A leucine on a surface loop of the target sits where the two chains of an antibody Fv meet. The target is an inhibitor I9 domain-containing protein from the leotiomyceta fungi, and the site takes in that loop, nearby loops and the adjoining strands. All structures and binding outcomes here are computational estimates, and none has been measured.

Target: MPLYNVTLKKDSPPEELEKAKQQATEKGGTIKHEYSLIKGFTVEYPEDSVLSLEANEHVHVEQDGEVRTQA

Starting Fv: VH: QVQLQESGPGLVKPSETLSLTCTVSGGSMNSNLLVYTWIRQSPGKGLEWIGHITASGETYYNPSLKSRLTISIDTSKTQFSLKLSSVTAADTAIYYCVRVDANADEAIWGQGTMVTVSS VL: DIQMTQSPSSLSASVGDRVTITCQASQDIKNYLNWYQQKPGKAPKLLIYDASSLQTGVPSRFSGSGSGTDFTFTISSLQPEDIATYFCQHIGIGSSAFGGGTKVEIK

Binder residues are marked HC (heavy chain) or LC (light chain), and unmarked residues are the target's. Numbering is sequential along each chain and follows no antibody scheme. The leucine is Leu37, initially surrounded by HC Val35, HC His52, HC Val100, LC Ile91 and LC Ile93. Each step is made on, and compared with, the baseline, the best design so far.

Step 1 is HC Asn30Thr + HC Leu33Val + HC Asn103Arg + LC Ile91Asp. HC Asn30 has no stable contact, HC Leu33 rests on Asn5 and Tyr35, HC Asn103 on Tyr35, and LC Ile91 on Leu37. Predicted binding is unchanged, so the baseline stays. The valine keeps the leucine's partners, the arginine forms a salt bridge with Asp64, and the aspartate hydrogen-bonds to Ser36 through backbone. HC Ala102 loses its backbone bond with Leu37, so gains and losses may cancel.

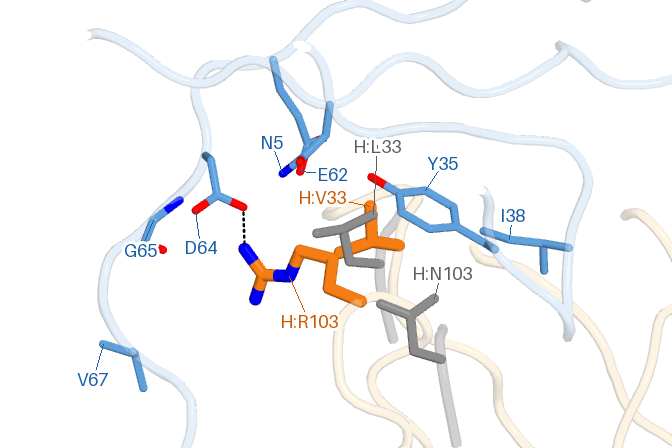
HC Leu33Val + HC Asn103Arg near Asn5, Tyr35 and Asp64, with old side chains gray, new ones orange and target residues blue. Here and below, any dashes link polar atoms that lie close in one sampled model; the text follows the consensus of the predictions, so the two can differ.

Step 2 tries HC Ser31Asp + HC Leu33Glu + HC Tyr60Thr + LC Tyr32Leu. In CDR-H1, HC Ser31 hydrogen-bonds to Glu62 and HC Leu33 lies against Asn5 and Tyr35. HC Tyr60 has no regular partner, and LC Tyr32 grazes Ser36. Predicted affinity falls sharply, and no reliable binding arrangement emerges. Two new carboxylates near Glu62 and Asp64 could be repelled, though the tyrosine edits may also matter.

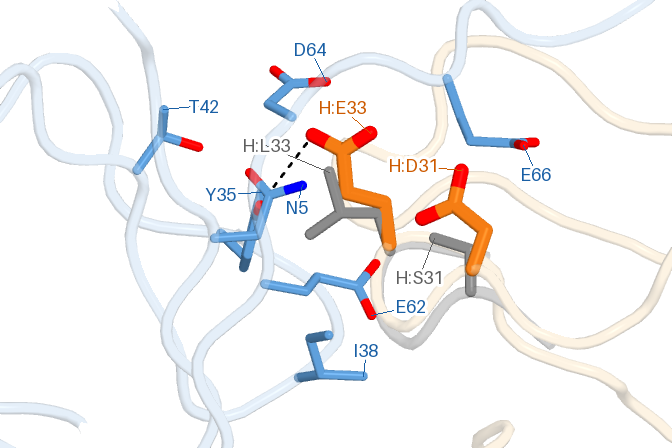
HC Leu33Glu + HC Ser31Asp, with Asn5, Tyr35, Glu62 and Asp64.

Step 3 combines HC Leu33Val + HC Gly57Glu + HC Asn103Arg + LC Ile93Asn. The HC leucine and asparagine both touch Tyr35, HC Gly57 makes no lasting contact, and LC Ile93 lies across Leu37, Ile38 and Lys39. This design is expected to be a stronger binder, and all four edits enter the baseline. The arginine lies on His33 and Tyr35 and pairs with Asp64, despite the like charge of nearby Arg68. The glutamate only brushes Lys10. In CDR-L3, LC Ile91, LC Asn93 and LC Gly94 now make backbone hydrogen bonds with Ser36. Since step 1 shares the valine and arginine, this better-seated loop is a plausible difference.

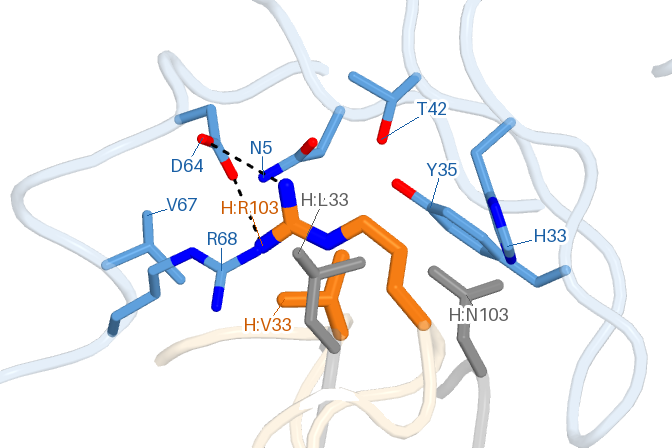
HC Asn103Arg + HC Leu33Val, with Asn5, His33, Tyr35, Asp64 and Arg68.

Step 4 makes HC Arg103Leu + LC Gly94Ala, replacing the partner of Asp64 and a glycine backbone-bonded to Ser36. Predicted affinity holds level, and neither edit is kept. The leucine touches only His33 and the alanine loses Ser36, but the Fv shifts, letting HC Glu58 bond to His60 and HC Thr59 to Lys10. These CDR-H2 contacts may compensate.

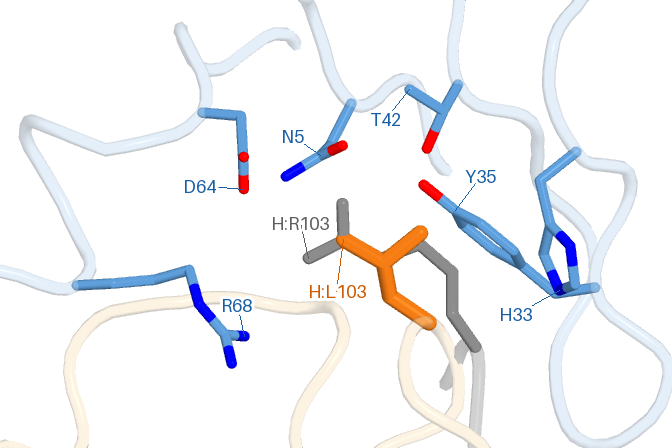
HC Arg103Leu, with His33, Tyr35, Asp64 and Arg68.

Step 5 lengthens two acids, HC Asp101Glu + LC Asp50Glu. The first aspartate skims Leu37 and Arg68, the second His33. Predicted binding is reduced. The Fv docks differently, with HC Glu101 lacking a stable partner and LC Glu50 close to Glu34. Even a conservative edit can matter, here perhaps by carrying a charge toward a like charge.

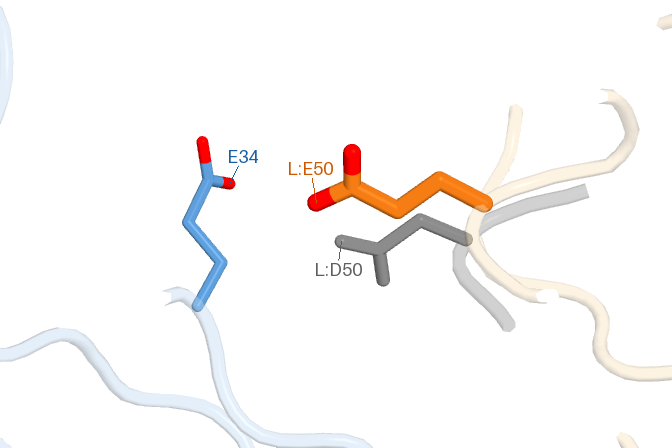
LC Asp50Glu beside Glu34, with the old binder overlaid on the new pose.

Step 6 is HC Val33His + HC Val35Leu + HC His52Leu + HC Tyr60Met. HC Val33 contacts Asn5 and Tyr35, HC Val35 and HC Tyr60 touch Ile38, and HC His52 hydrogen-bonds to the Leu37 backbone. A much weaker binder is expected. The new histidine bonds to Asn5 and Glu62, but HC Leu52 cannot make its predecessor's hydrogen bond. The Fv shifts, breaking the bond from HC Ser31 to Glu62 and those from LC Ile91 and LC Gly94 to Ser36. The new bonds apparently fail to repay these losses.

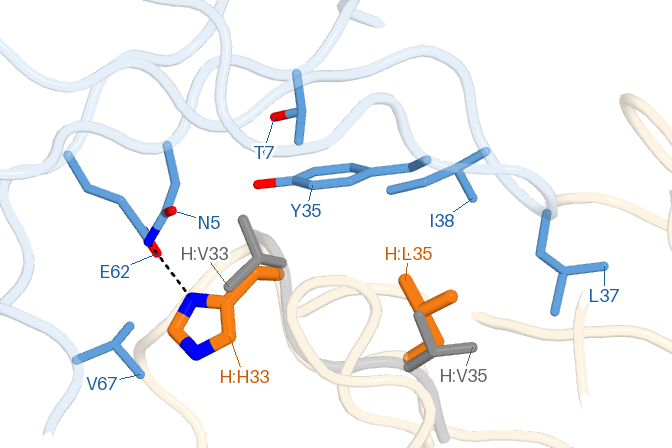
HC Val33His + HC Val35Leu, with Asn5, Tyr35, Leu37, Ile38 and Glu62.

Step 7 pairs HC Val33Met + LC Gly94Val, at the valine on Asn5 and Tyr35 and the glycine bonded to Ser36. Predicted binding stays about the same, as does the baseline. Methionine keeps both partners, suggesting room for a flexible nonpolar chain. LC Val94 lets go of Ser36, while LC Asn93 adds a bond to it.

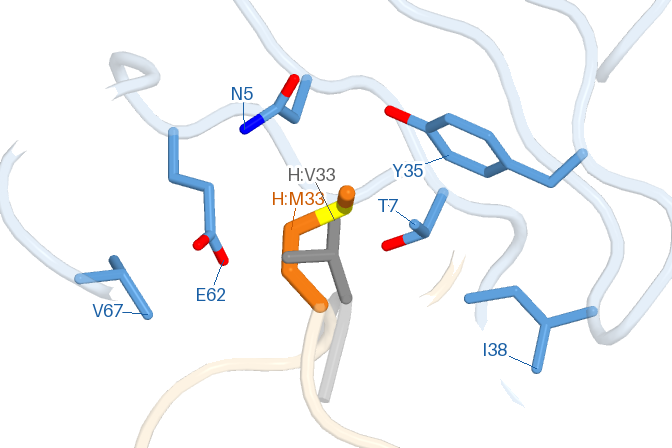
HC Val33Met, with Asn5, Tyr35 and Ile38.

Step 8 tests HC Ala102Gly + HC Arg103Ser + HC Asp105Ser + LC Tyr32Glu. In CDR-H3, the alanine touches Tyr35 and Ile38, the arginine pairs with Asp64 and the aspartate with Arg68. The LC tyrosine leans on Ser36. Predicted affinity is essentially unchanged, and the edits are dropped. Both salt bridges vanish, but HC Gly102 makes backbone bonds with Ser36, Leu37 and Ile38, and HC Ser103 bonds to His33 and Ser36. Close hydrogen bonding seems able to stand in for the charge pairs.

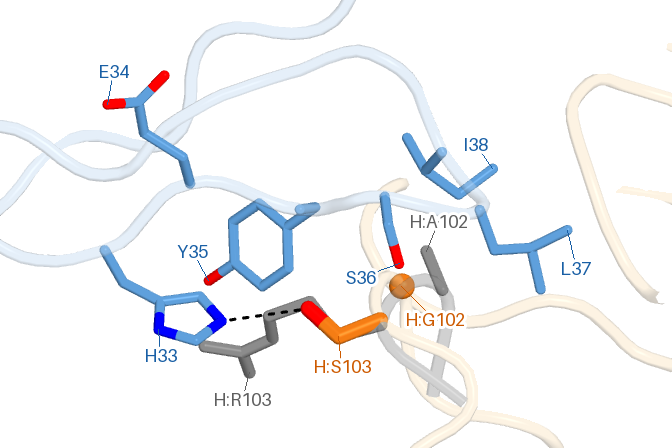
HC Arg103Ser + HC Ala102Gly along His33 to Ile38, with the old binder overlaid on the new pose.

Step 9 introduces HC Asn32Ile + LC Gly92Tyr. The asparagine touches Thr7 and His60 and has a backbone bond to Glu62, while the glycine grazes Ser36. Predicted affinity rises, and both edits join the baseline. Isoleucine keeps the bond and spreads across Asn5, Val6, Thr7, His60, Val61 and Glu62, whereas the tyrosine still only grazes Ser36. Nonpolar packing over the two strands is the likelier cause, although the edits are not separated and LC Asn93 also gains a bond to Ser36.

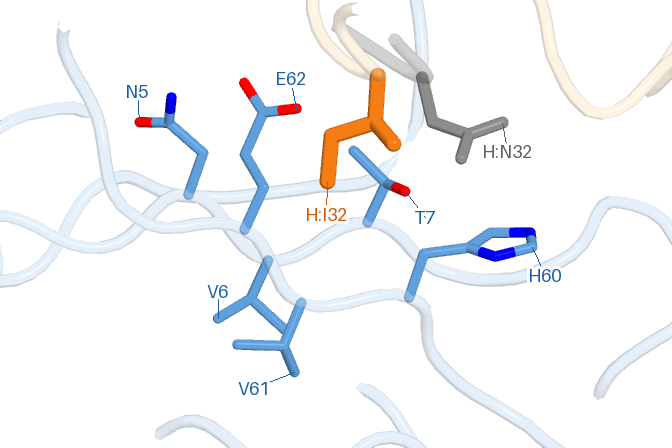
HC Asn32Ile, with Asn5, Val6, Thr7, His60, Val61 and Glu62.

Step 10 applies HC Asn30Gly + HC Ser31Tyr. The asparagine brushes Glu62, and the serine hydrogen-bonds to it. Predicted affinity falls. The tyrosine lies on Glu62, Gly65 and Val67 without that bond, and HC Ile32 loses Asn5 and Val6. The ring may gain surface at the expense of its neighbor's fit.

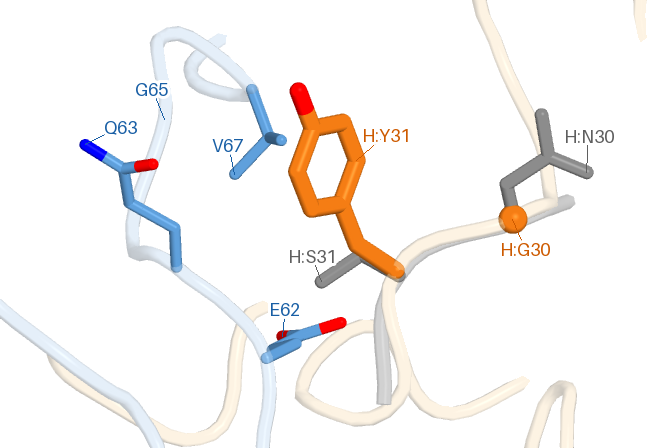
HC Ser31Tyr + HC Asn30Gly, with Glu62, Gly65 and Val67.

Step 11 is HC Ser31Asn + HC Val33Ile + HC Leu34Ile + LC Tyr92Gln. The serine bonds to Glu62, the valine meets Asn5 and Tyr35, the leucine has no stable contact, and the tyrosine skims Ser36. Predicted binding is greatly reduced. HC Ile33 keeps its partners, but HC Asn31 merely grazes Glu62. HC Ile32 loses Val6, HC Val35 loses Leu37, and LC Ile91 loses its bond to Ser36. As in steps 2 and 10, replacing the serine is a suspect.

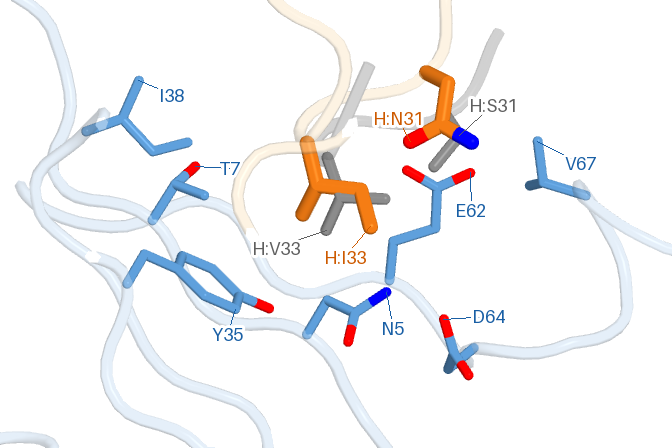
HC Val33Ile + HC Ser31Asn, with Asn5, Tyr35 and Glu62.

Step 12 makes HC Ile32Val + HC Leu34Ile, changing the residue that spans the strands and one with no regular partner. The result is expected to be a weaker binder. Valine, just one carbon smaller, retains only Thr7 and loses the Glu62 bond, so it may be too short. HC Ile34 barely reaches Val67, but it could also disturb the loop: here and in step 11, HC Val35 comes off Leu37.

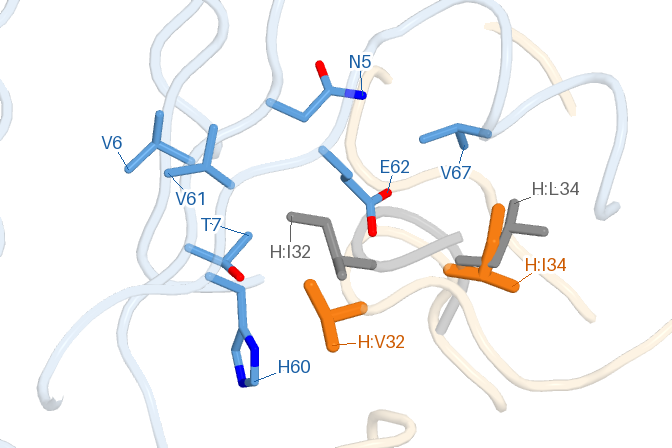
HC Ile32Val + HC Leu34Ile, with Thr7, His60, Glu62 and Val67.

Step 13 tries HC Val33Trp + HC Glu106Gly. The valine sits on Asn5 and Tyr35, and the glutamate lightly touches Arg68. Predicted affinity drops steeply, and the complex cannot be modelled with confidence. Tryptophan is plausibly too bulky here, though the glycine might also loosen CDR-H3.

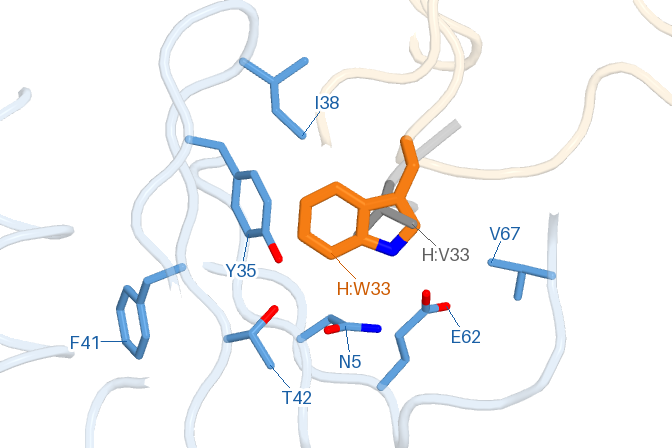
HC Val33Trp, with Asn5, Tyr35, Ile38 and Glu62.

Step 14 combines HC Asp101His + LC Ile91Met. The aspartate now forms a salt bridge with Arg68, and the isoleucine touches Leu37 and bonds to Ser36 through backbone. Predicted binding is unchanged, and the baseline stands. Methionine preserves both contacts. Histidine rests on Arg68, and HC Arg103 trades its Asp64 salt bridge for a bond to His33, again suggesting replaceable charge pairs.

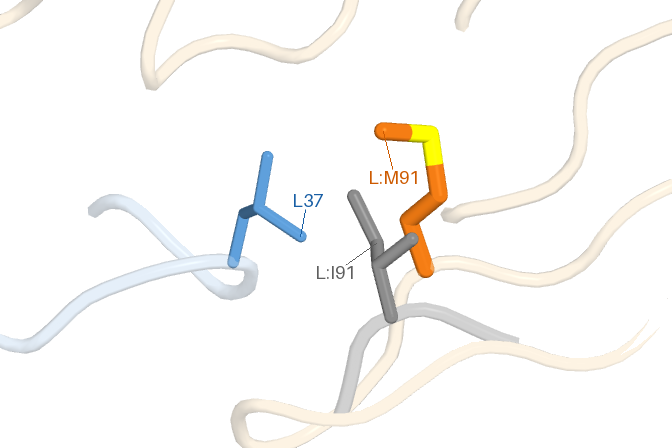
LC Ile91Met beside Leu37.

Step 15 tests HC Val33Ile + HC Ser56Arg. The valine contacts Asn5 and Tyr35, and the serine hydrogen-bonds to His60. With predicted affinity about level, neither is adopted. Isoleucine keeps the same partners, and arginine touches His60 without the bond. HC Val33Ile therefore seems unlikely to explain step 11 by itself.

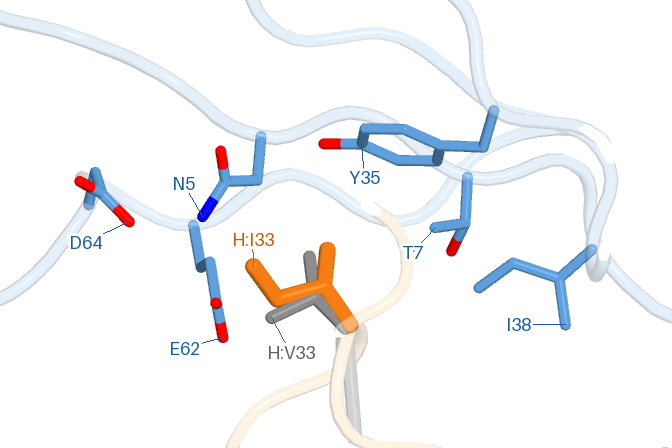
HC Val33Ile, with Asn5, Tyr35 and Ile38.

Step 16 is HC Ser28Phe + HC Tyr60Asn + LC Ile91Leu + LC Tyr92Trp. The serine has no stable contact, HC Tyr60 touches Ile38, the isoleucine engages Ser36 and Leu37, and LC Tyr92 grazes Ser36. Predicted binding is much the same, so the baseline remains. The LC contacts persist. Phenylalanine reaches Val67 and Gln70, perhaps offsetting lost links from HC position 60 to Ile38, HC His52 to Leu37 and HC Asp101 to Arg68.

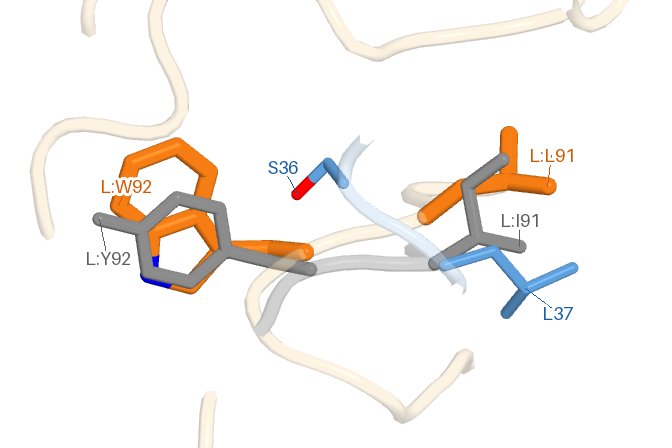
LC Ile91Leu + LC Tyr92Trp, with Ser36 and Leu37.

Step 17 makes HC Asn30Pro + HC Ile32Met + HC Leu34Tyr + HC His52Arg. The asparagine brushes Glu62, the isoleucine covers the strands, the leucine lacks a partner, and the histidine touches and bonds to Leu37. Predicted affinity falls. Methionine keeps only His60 and the Glu62 bond, arginine just skims Leu37 and Ile38, and proline and tyrosine find no stable contact. Thinner packing on both the strands and the loop probably contributes.

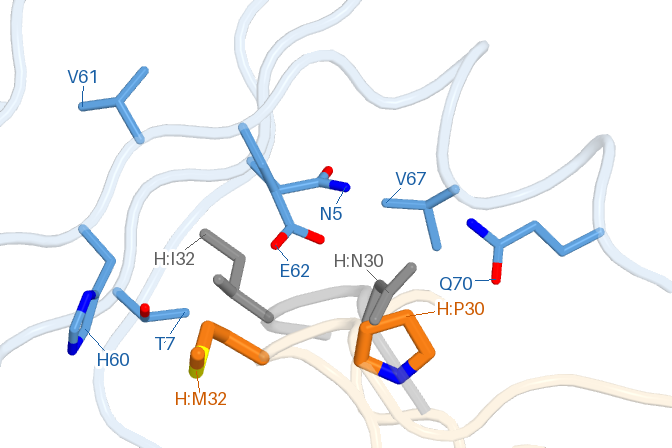
HC Ile32Met + HC Asn30Pro, with Thr7, His60 and Glu62.

The best design is the step 9 baseline, carrying HC Asn32Ile + HC Leu33Val + HC Gly57Glu + HC Asn103Arg + LC Gly92Tyr + LC Ile93Asn. It is expected to be a much stronger binder than the starting Fv, with moderate confidence in the modelled interface.

Final Fv: VH: QVQLQESGPGLVKPSETLSLTCTVSGGSMNSIVLVYTWIRQSPGKGLEWIGHITASEETYYNPSLKSRLTISIDTSKTQFSLKLSSVTAADTAIYYCVRVDARADEAIWGQGTMVTVSS VL: DIQMTQSPSSLSASVGDRVTITCQASQDIKNYLNWYQQKPGKAPKLLIYDASSLQTGVPSRFSGSGSGTDFTFTISSLQPEDIATYFCQHIYNGSSAFGGGTKVEIK

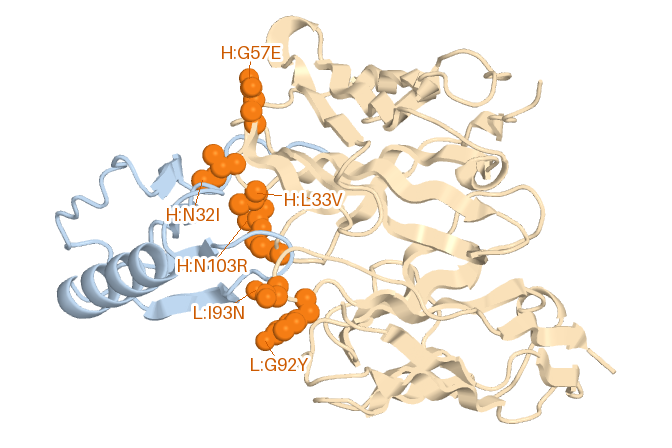
The final complex, with the target pale blue, the binder pale orange and side chains that differ from the start as orange spheres.

Read together, and allowing that edits always come in groups, the predictions favor a binder that grips both the Leu37 loop and the strands beside it. Leu37 and Ile38 suit nonpolar neighbors such as HC Val35, HC Val100 and LC position 91, where isoleucine, leucine or methionine fits. HC His52 adds a hydrogen bond to the loop's backbone, and CDR-L3, with asparagine at 93, makes backbone bonds with Ser36.

On the strands, the predictions favor serine at HC 31 to bond with Glu62, isoleucine at HC 32 for broad packing, and a modest nonpolar side chain at HC 33 against Asn5 and Tyr35. Salt bridges from CDR-H3 to Asp64 and Arg68 appear replaceable when other contacts compensate. They disfavor acids facing Glu62 or Glu34, rings at HC 31 or HC 33, a shorter or unbranched side chain at HC 32, and designs that give up HC Leu34 or HC His52.